Researcher: Which surface of the target does this antibody cover? The target is peptidyl-prolyl cis-trans isomerase C, an enzyme that flips the peptide bond preceding proline, and the sequence used may be only one domain of it. Residues are numbered sequentially along each chain.

Target sequence: MVPMLLGWHGDDSMAIRRAHASHILLRQKSDAVRILSEIQEAKKPLKVFEKAAKKHSKCPSGQRGGDLGWFHERQMAREFSAACFEQPLKEVDRFVKTEFGYHLIWVHERDE

Starting heavy and light variable domains: VH: EVQLVESGGGLVKPGGSLKLSCTASGFTFSNKRMSWVRQTPEKRLEWVAFIRPSANTKYYPDTVKGRFTISRDNAENTLYLQMSSLKSEDTAIYYCARGLNTAFAYWGLGTTLTVSS VL: DIQMTQSPSSLSASLGGRVTITCKASQDLDDPLAWYQHKPGKGPRLLIHYIDHLLPGIPSRFSGSGSGRDYSFSISNLEPEDVATYYCLQSYRGFSFGAGTKLELK

Modelled complex:
Amino acid sequence: MVPMLLGWHGDDSMAIRRAHASHILLRQKSDAVRILSEIQEAKKPLKVFEKAAKKHSKCPSGQRGGDLGWFHERQMAREFSAACFEQPLKEVDRFVKTEFGYHLIWVHERDE
Amino acid sequence: EVQLVESGGGLVKPGGSLKLSCTASGFTFSNKRMSWVRQTPEKRLEWVAFIRPSANTKYYPDTVKGRFTISRDNAENTLYLQMSSLKSEDTAIYYCARGLNTAFAYWGLGTTLTVSS
Amino acid sequence: DIQMTQSPSSLSASLGGRVTITCKASQDLDDPLAWYQHKPGKGPRLLIHYIDHLLPGIPSRFSGSGSGRDYSFSISNLEPEDVATYYCLQSYRGFSFGAGTKLELK
Repeated sequence: MVPMLLGWHGDDSMAIRRAHASHILLRQKSDAVRILSEIQEAKKPLKVFEKAAKKHSKCPSGQRGGDLGWFHERQMAREFSAACFEQPLKEVDRFVKTEFGYHLIWVHERDE
Repeated sequence: EVQLVESGGGLVKPGGSLKLSCTASGFTFSNKRMSWVRQTPEKRLEWVAFIRPSANTKYYPDTVKGRFTISRDNAENTLYLQMSSLKSEDTAIYYCARGLNTAFAYWGLGTTLTVSS
Repeated sequence: DIQMTQSPSSLSASLGGRVTITCKASQDLDDPLAWYQHKPGKGPRLLIHYIDHLLPGIPSRFSGSGSGRDYSFSISNLEPEDVATYYCLQSYRGFSFGAGTKLELK
């Protein structure tokens, strides 16, 4: 799990939702808007997403195309987790702001 | 080049039905969000329907909910708007639009629906 | 529903001049504010999204700004092709357009 996304969450002993997601972390809003547009215009959006993560992401997961693996909804910052369980699978339709910057999120799967 | 071509507009009596089509070319249609937006005779722009790539997720404003159905055929690169229980206030130019981020970046030229006795 | 109050409804300005159009939202927006140009017989053209981000190919004489509920759109160095109706769009909750501003040249 990427350390900069870890936040305090409640007791793990309860049944809670999990997601497999990738993200791109960016410091500047203008970069987030530009890269989001490139992904949405692409013929193969996931390929463009993964390439952009490797090139631009400020998170170590960028080296893996942004892949964070599976995580529980309480393991991430609140805004990030909310987006992961609200947005559609296999699509990036907005950036998400957290204390770490601007995130473009691709949710591969959810276990809810 | 991105092209969106609407068709199927016409004159319909109140209470009637009509189905609009939009043929897309110049991009991978199957993975793009699509929308219908109309311009009223008063020159107002109004969003009327939105559909995600999977075709399972559709959104409507309350003004048309239950009367309009957006659909897509990804194999035929075609977007549809089935309209029923038409009212005079549905008279408008209907545009097919492709989403970009949270906006609509590509639009057709529109097709005109007139609902009149 | 978020209502967008656009002002003015029409305006007239000289070639080479500058105009400013405003939109006020009925509640705070969180960035997704866009500006469109619409000419008769054509589809609307997206000029700006995310308040101030110009789309590729849009001249830099177009600009946007604002935050919260108050948003502005400006055209500098007006040219004849700028004669059009301009609309704002909020996409924070649903989609709501402003009523439009018709721009004419003197």

Modeller: It covers a helical face plus the loops beside it. The target's helices offer K29, S30, V33, L36, S37, Q40, E41 and P45; its loops add A42, K43, P88, E91, D93, R94, F95 and K97. So there is a greasy patch around V33, L36 and F95, an acidic side at E41, E91 and D93, and a basic side at K29, R94 and K97.

The heavy chain mostly faces the acidic side. Its R33 and R52 reach E91, R52 also pairs with D93, and R98 pairs with E41. Heavy N101 sits by L36 and S37. The light chain lies over V33 with H49, Y50 and H53, while its D31 pairs with K29. Everything here is computed: the binding verdicts come from scoring the interfaces of predicted structures, and nothing is measured.

Researcher: The first round makes two changes: N to H at position 101 in the third heavy loop, and P to Y at position 32 in the first light loop. What happens?

Modeller: The pair is expected to enhance affinity, so both changes carry forward as the current lead. Heavy N101 already touches the target's L36, bonds to S37 through its side chain and to Q40 through its backbone. H101 keeps all of that, and adds packing on V33 and a side-chain hydrogen bond to V33's backbone. Light P32 has no steady target contact, whereas Y32 packs on R94 and bonds to the backbone of F95. Some contacts of heavy R33, heavy L100 and light H49 disappear. A likely reason is that two larger, polar side chains reach more of the target, but the round can't say which matters more.

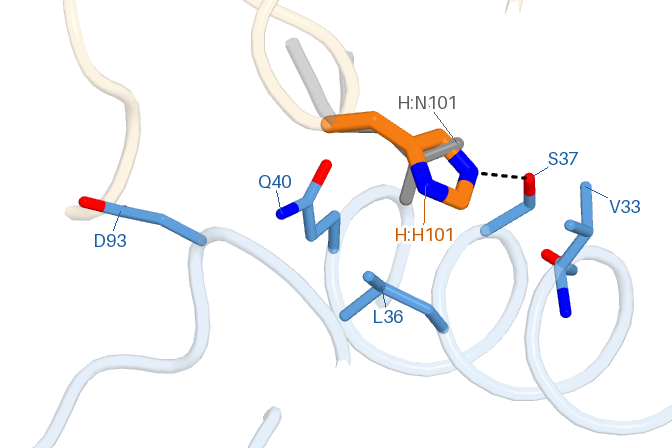
Heavy-chain N to H at position 101, with the old side chain in gray, the new one in orange and the target's V33, L36, S37, Q40 and D93 in blue. Here and below, any dashes link polar atoms that lie close in one sampled model; the discussion ignores those that don't recur across predictions.

Researcher: Next is Y to V at position 50, in the second light loop.

Modeller: This change is expected to reduce affinity, and the current lead stays. Light Y50 lies on the target's V33 and F95 and bonds to K29 through its backbone. V50 keeps those contacts and even rests on K29, but the modelled pose shifts, and heavy H101 loses its bonds to V33's backbone and to Q40. The missing aromatic ring may hold the light chain less firmly here.

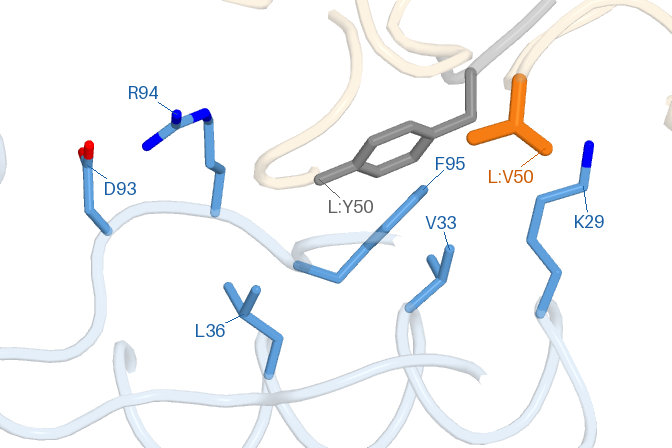
Light-chain Y to V at position 50, near the target's K29, V33, L36, D93, R94 and F95.

Researcher: What about H to F at heavy position 101 together with Y to P at light position 32?

Modeller: Together they are expected to reduce affinity severely, so neither is kept. In the lead, heavy H101 bonds to the target's S37 and to the backbone of V33, and light Y32 meets R94 and F95. The model can't place the variant reliably, so its new contacts can't be read. Phenylalanine is aromatic but has no polar group to replace histidine's bonds, which may be part of the cost. The light-chain change could contribute as well.

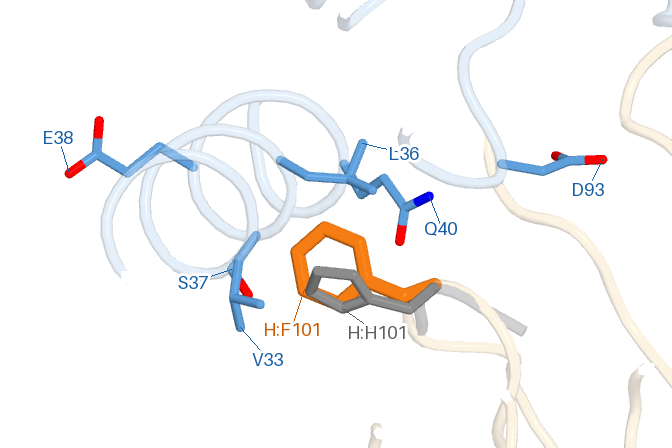
Heavy-chain H to F at position 101, laid onto the earlier design's pose, with the target's V33, L36, S37, E38, Q40 and D93.

Researcher: And H to P at heavy position 101, alone?

Modeller: Again a severe reduction in affinity is expected, this time from a single change, and the lead keeps H101. The same histidine contacts with the target's V33, L36, S37 and Q40 are at stake, and again the model doesn't settle on a dependable placement. Proline, like phenylalanine, has no polar side chain to offer S37 or V33's backbone, which fits both results.

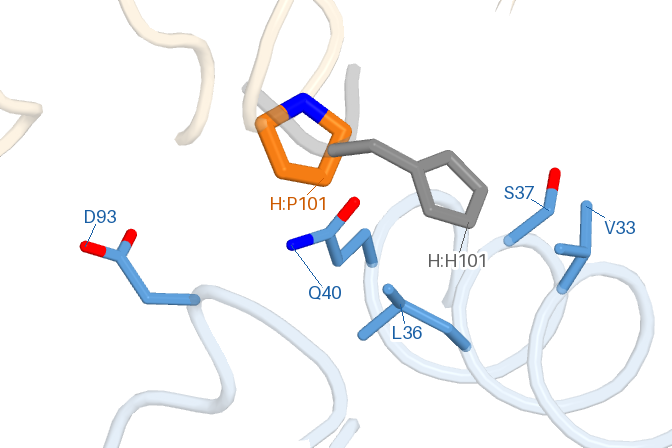
Heavy-chain H to P at position 101, with the target's V33, L36, S37, Q40 and D93.

Researcher: Now Y to S at position 92, in the third light loop.

Modeller: This one is expected to enhance affinity strongly, and S92 joins the current lead. The contacts don't show why: both the tyrosine and the serine only graze the target's R94, and no other contact is seen to change. Serine is much smaller, so relief of crowding is possible, but that remains a guess.

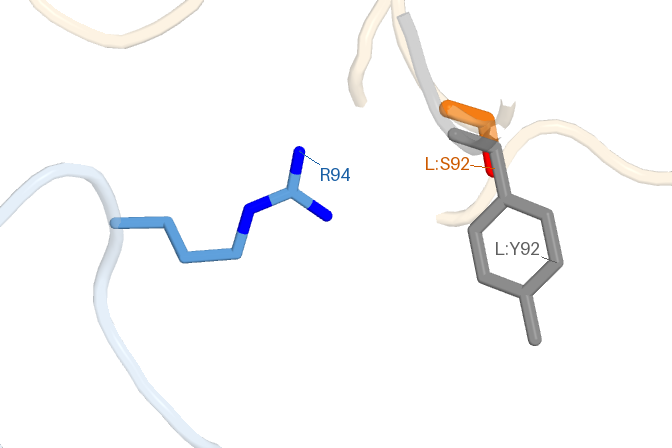
Light-chain Y to S at position 92, beside the target's R94.

Researcher: The next round changes the second heavy loop twice: P to A at position 53 and A to G at position 55.

Modeller: The pair is expected to reduce affinity drastically, and the lead is unchanged. Heavy P53 rests against the target's E91, while A55 has no steady contact with the target. With the variant's placement uncertain, the contacts give no firm reason, and the two changes can't be separated.

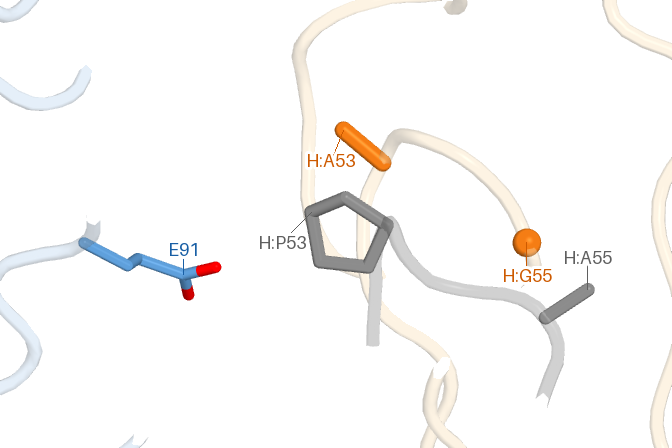
Heavy-chain P to A at position 53 and A to G at position 55, near the target's E91.

Researcher: Then S to D at heavy position 54, with G to L at heavy position 99 in the third loop?

Modeller: A large gain in affinity is expected, and both changes enter the current lead. Yet none of the four residues, old or new, holds a steady contact with the target. What changes is nearby: heavy L100 now packs on the target's S37, and light Y50 on K29. Any benefit is therefore probably indirect, and it belongs to the pair until one change is tried alone.

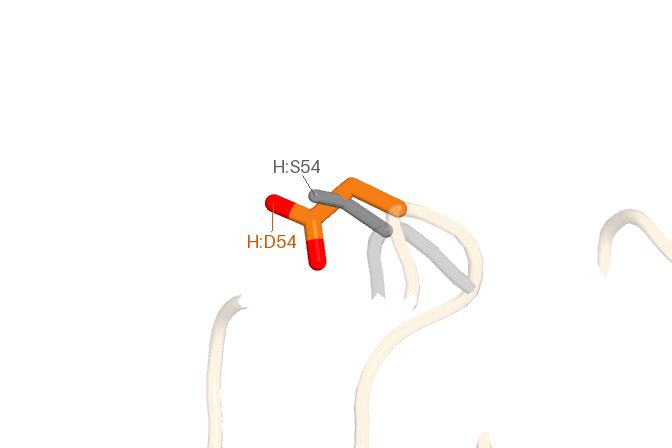
Heavy-chain S to D at position 54, with no target residue close enough to be drawn.

Researcher: What do R to E at heavy position 98 and D to E at light position 30 do together?

Modeller: They are expected to reduce affinity sharply, so the lead keeps R98 and D30. Heavy R98 forms a salt bridge with the target's E41 and bonds to the backbone of Q40; light D30 pairs with K97. Both replacements lose their steady contacts. Around them, heavy T28 leaves K43, K32 loses its bond to A42's backbone, and Y106 no longer packs on E41. Placing a negative charge opposite E41 is a plausible cause, though the light-chain change also costs a salt bridge despite keeping its charge.

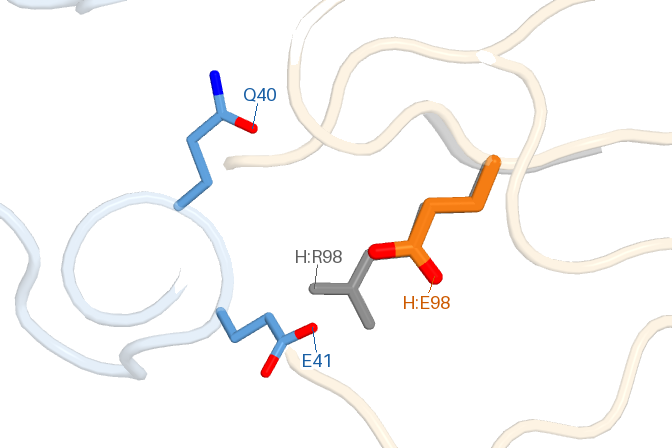
Heavy-chain R to E at position 98, facing the target's Q40 and E41.

Researcher: Back to the second heavy loop: R to L at position 52 and P to I at position 53.

Modeller: This pair, too, is expected to reduce affinity by a wide margin, and it is dropped. Heavy R52 packs on the target's P88 and forms salt bridges with E91 and D93, next to P53 on E91. The variant's pose is too uncertain to read. Leucine has no charge to answer two acids, which may explain much of the loss, but the change at position 53 is mixed in.

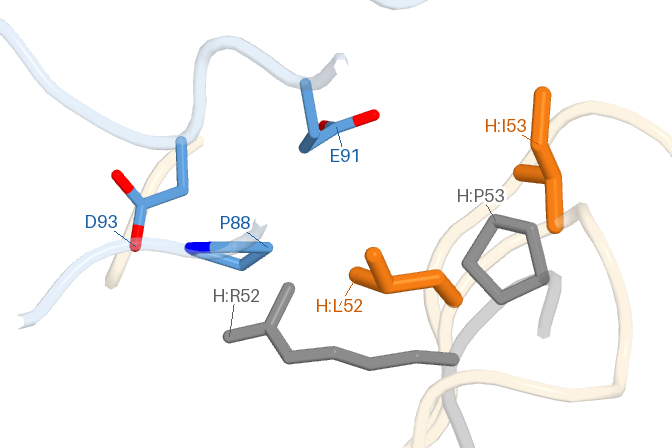
Heavy-chain R to L at position 52 and P to I at position 53, with the target's P88, E91 and D93.

Researcher: Does R to A at heavy position 52 separate the two?

Modeller: It does, and a heavy loss of affinity is expected from this change alone; R52 stays in the lead. A52 has no steady contact with the target, so the salt bridges to E91 and D93 and the packing on P88 all go. Light S91 also loses its backbone bond to R94. The loss of positive charge beside two acids is the simplest reading.

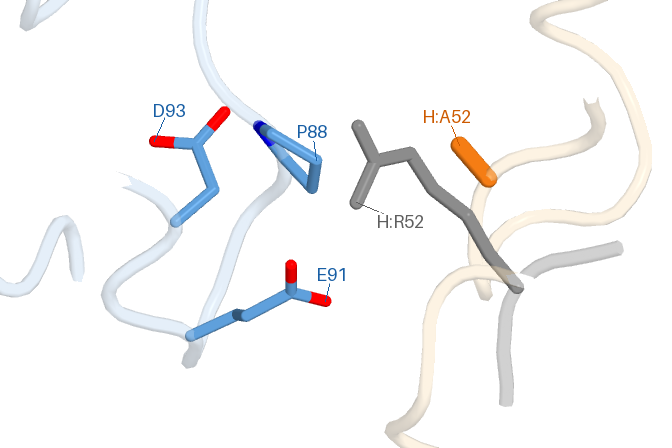
Heavy-chain R to A at position 52, with the target's P88, E91 and D93.

Researcher: Now Y to K at heavy position 106, with D to V at light position 31.

Modeller: Together these are expected to reduce affinity, and the current lead stands. Heavy Y106 bonds to and packs on the target's E41, but K106 makes no steady contact. Light D31 has salt bridges to K29 and K97, while V31 only skims K29 and F95. Heavy R98's bond to Q40's backbone and light Y50's packing on K29 vanish too. Valine can't pair with lysines, which may account for part of the loss; the share due to position 106 is unknown.

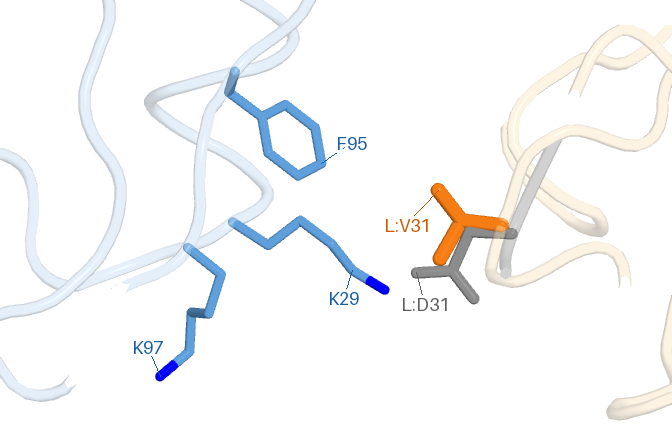
Light-chain D to V at position 31, with the target's K29, F95 and K97.

Researcher: And R to G at heavy position 98 by itself?

Modeller: It is expected to reduce affinity, so R98 remains. Without a side chain, G98 gives up the salt bridge to the target's E41 and the bond to Q40's backbone. Neighbours compensate in part: heavy K32 forms a salt bridge with E41, and N31 bonds to A42's backbone. But K32 loses its own packing on E41 and its bond to A42, and Y106 stops packing on E41. The lost positive charge is a reasonable explanation.

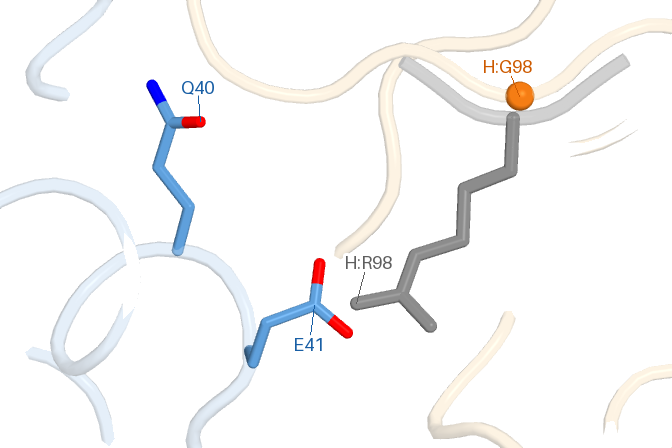
Heavy-chain R to G at position 98, with the target's Q40 and E41.

Researcher: Could a polar but uncharged residue serve at heavy position 52, with R to N?

Modeller: Not according to the model: the change is expected to reduce affinity greatly, and the lead is kept. N52 only brushes the target's P88 and E91, with no salt bridge to E91 or D93. Heavy R33 also loses its salt bridge with D93, although H101 gains a bond to S37's backbone. Polarity without charge seems insufficient beside these acids.

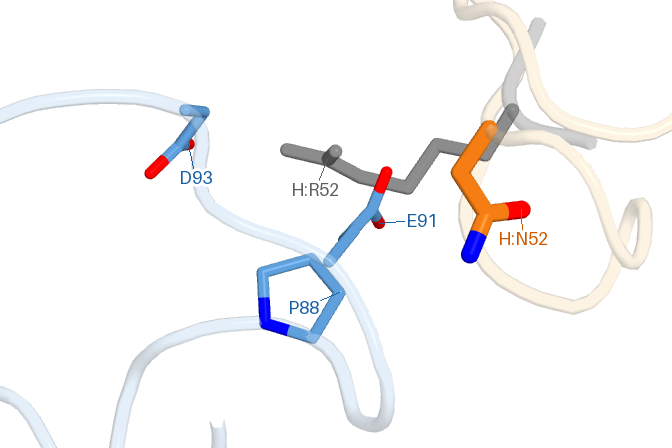
Heavy-chain R to N at position 52, with the target's P88, E91 and D93.

Researcher: In the second light loop, try Y to M at position 50 and H to K at position 53.

Modeller: A steep drop in affinity is expected, and both changes are discarded. In the lead, light Y50 packs on the target's K29, V33 and F95, and H53 packs on V33. The variant can't be placed with confidence. Methionine is greasy but not aromatic, so the lost ring may matter, as with valine; the lysine may matter too.

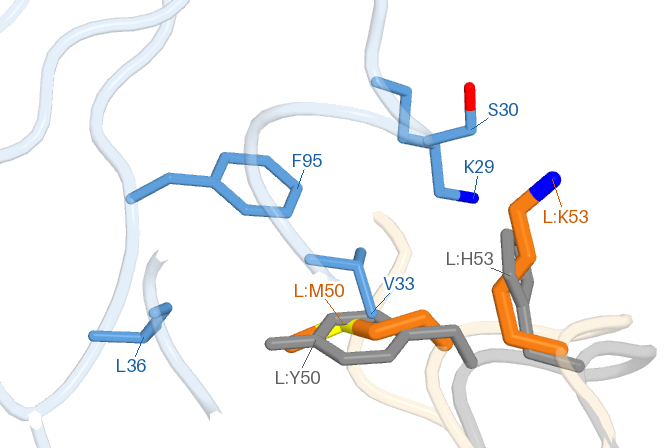
Light-chain Y to M at position 50 and H to K at position 53, with the target's K29, S30, V33, L36 and F95.

Researcher: And Y to H at light position 50, with S to G at light position 92?

Modeller: Affinity is expected to stay about the same, so the current lead is retained. H50 keeps only the packing on the target's V33, dropping K29 and F95. G92 gains a backbone bond to R94, while light S91 loses its own, and heavy R98 loses its bond to Q40's backbone. Histidine is still aromatic, which may soften the change, but the two effects can't be separated.

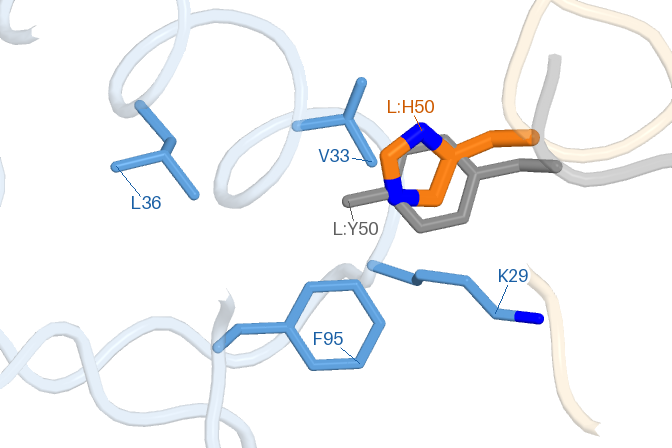
Light-chain Y to H at position 50, with the target's K29, V33, L36 and F95.

Researcher: Which design stands at the end?

Modeller: The lead from the round that added D54 and L99. It carries heavy H101, D54 and L99 and light Y32 and S92, and is expected to bind with much higher affinity than the start.

Final heavy and light variable domains: VH: EVQLVESGGGLVKPGGSLKLSCTASGFTFSNKRMSWVRQTPEKRLEWVAFIRPDANTKYYPDTVKGRFTISRDNAENTLYLQMSSLKSEDTAIYYCARLLHTAFAYWGLGTTLTVSS VL: DIQMTQSPSSLSASLGGRVTITCKASQDLDDYLAWYQHKPGKGPRLLIHYIDHLLPGIPSRFSGSGSGRDYSFSISNLEPEDVATYYCLQSSRGFSFGAGTKLELK

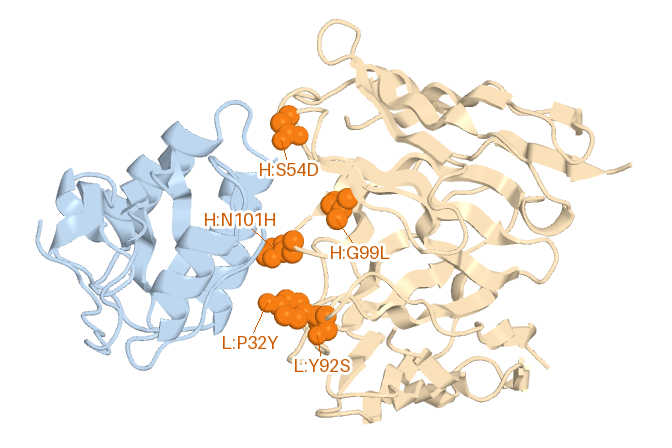
The whole final complex, with the target in pale blue, the binder in pale orange and the side chains that differ from the start as orange spheres.

Researcher: What does this target want from a binder?

Modeller: The predictions favor matching its charges first. Heavy position 52 needs arginine facing the target's E91 and D93: alanine and asparagine each fail alone in the model, and leucine fails alongside another change. Heavy 98 also favors arginine, facing E41; glycine alone is predicted to cost affinity, and glutamate does so in a pair. On the basic side, acids at light 30 and 31 suit K29 and K97, though neither position is tested alone.

At the centre, heavy 101 favors histidine, which combines packing on V33 and L36 with polar bonds. Proline there is predicted to be very costly, and phenylalanine looks poor in a pair. Light 50 favors an aromatic residue over V33: valine is predicted to be worse, methionine fails in a pair, and histidine holds level in another.

Some lessons are looser. Light 92 favors small serine over tyrosine, for reasons the contacts don't reveal. Tyrosine at light 32, aspartate at heavy 54 and leucine at heavy 99 are supported only as parts of pairs. Proline at heavy 53 and tyrosine at heavy 106 are best left alone until each is tested singly. Above all, the predictions advise against removing positive charge opposite the target's acids.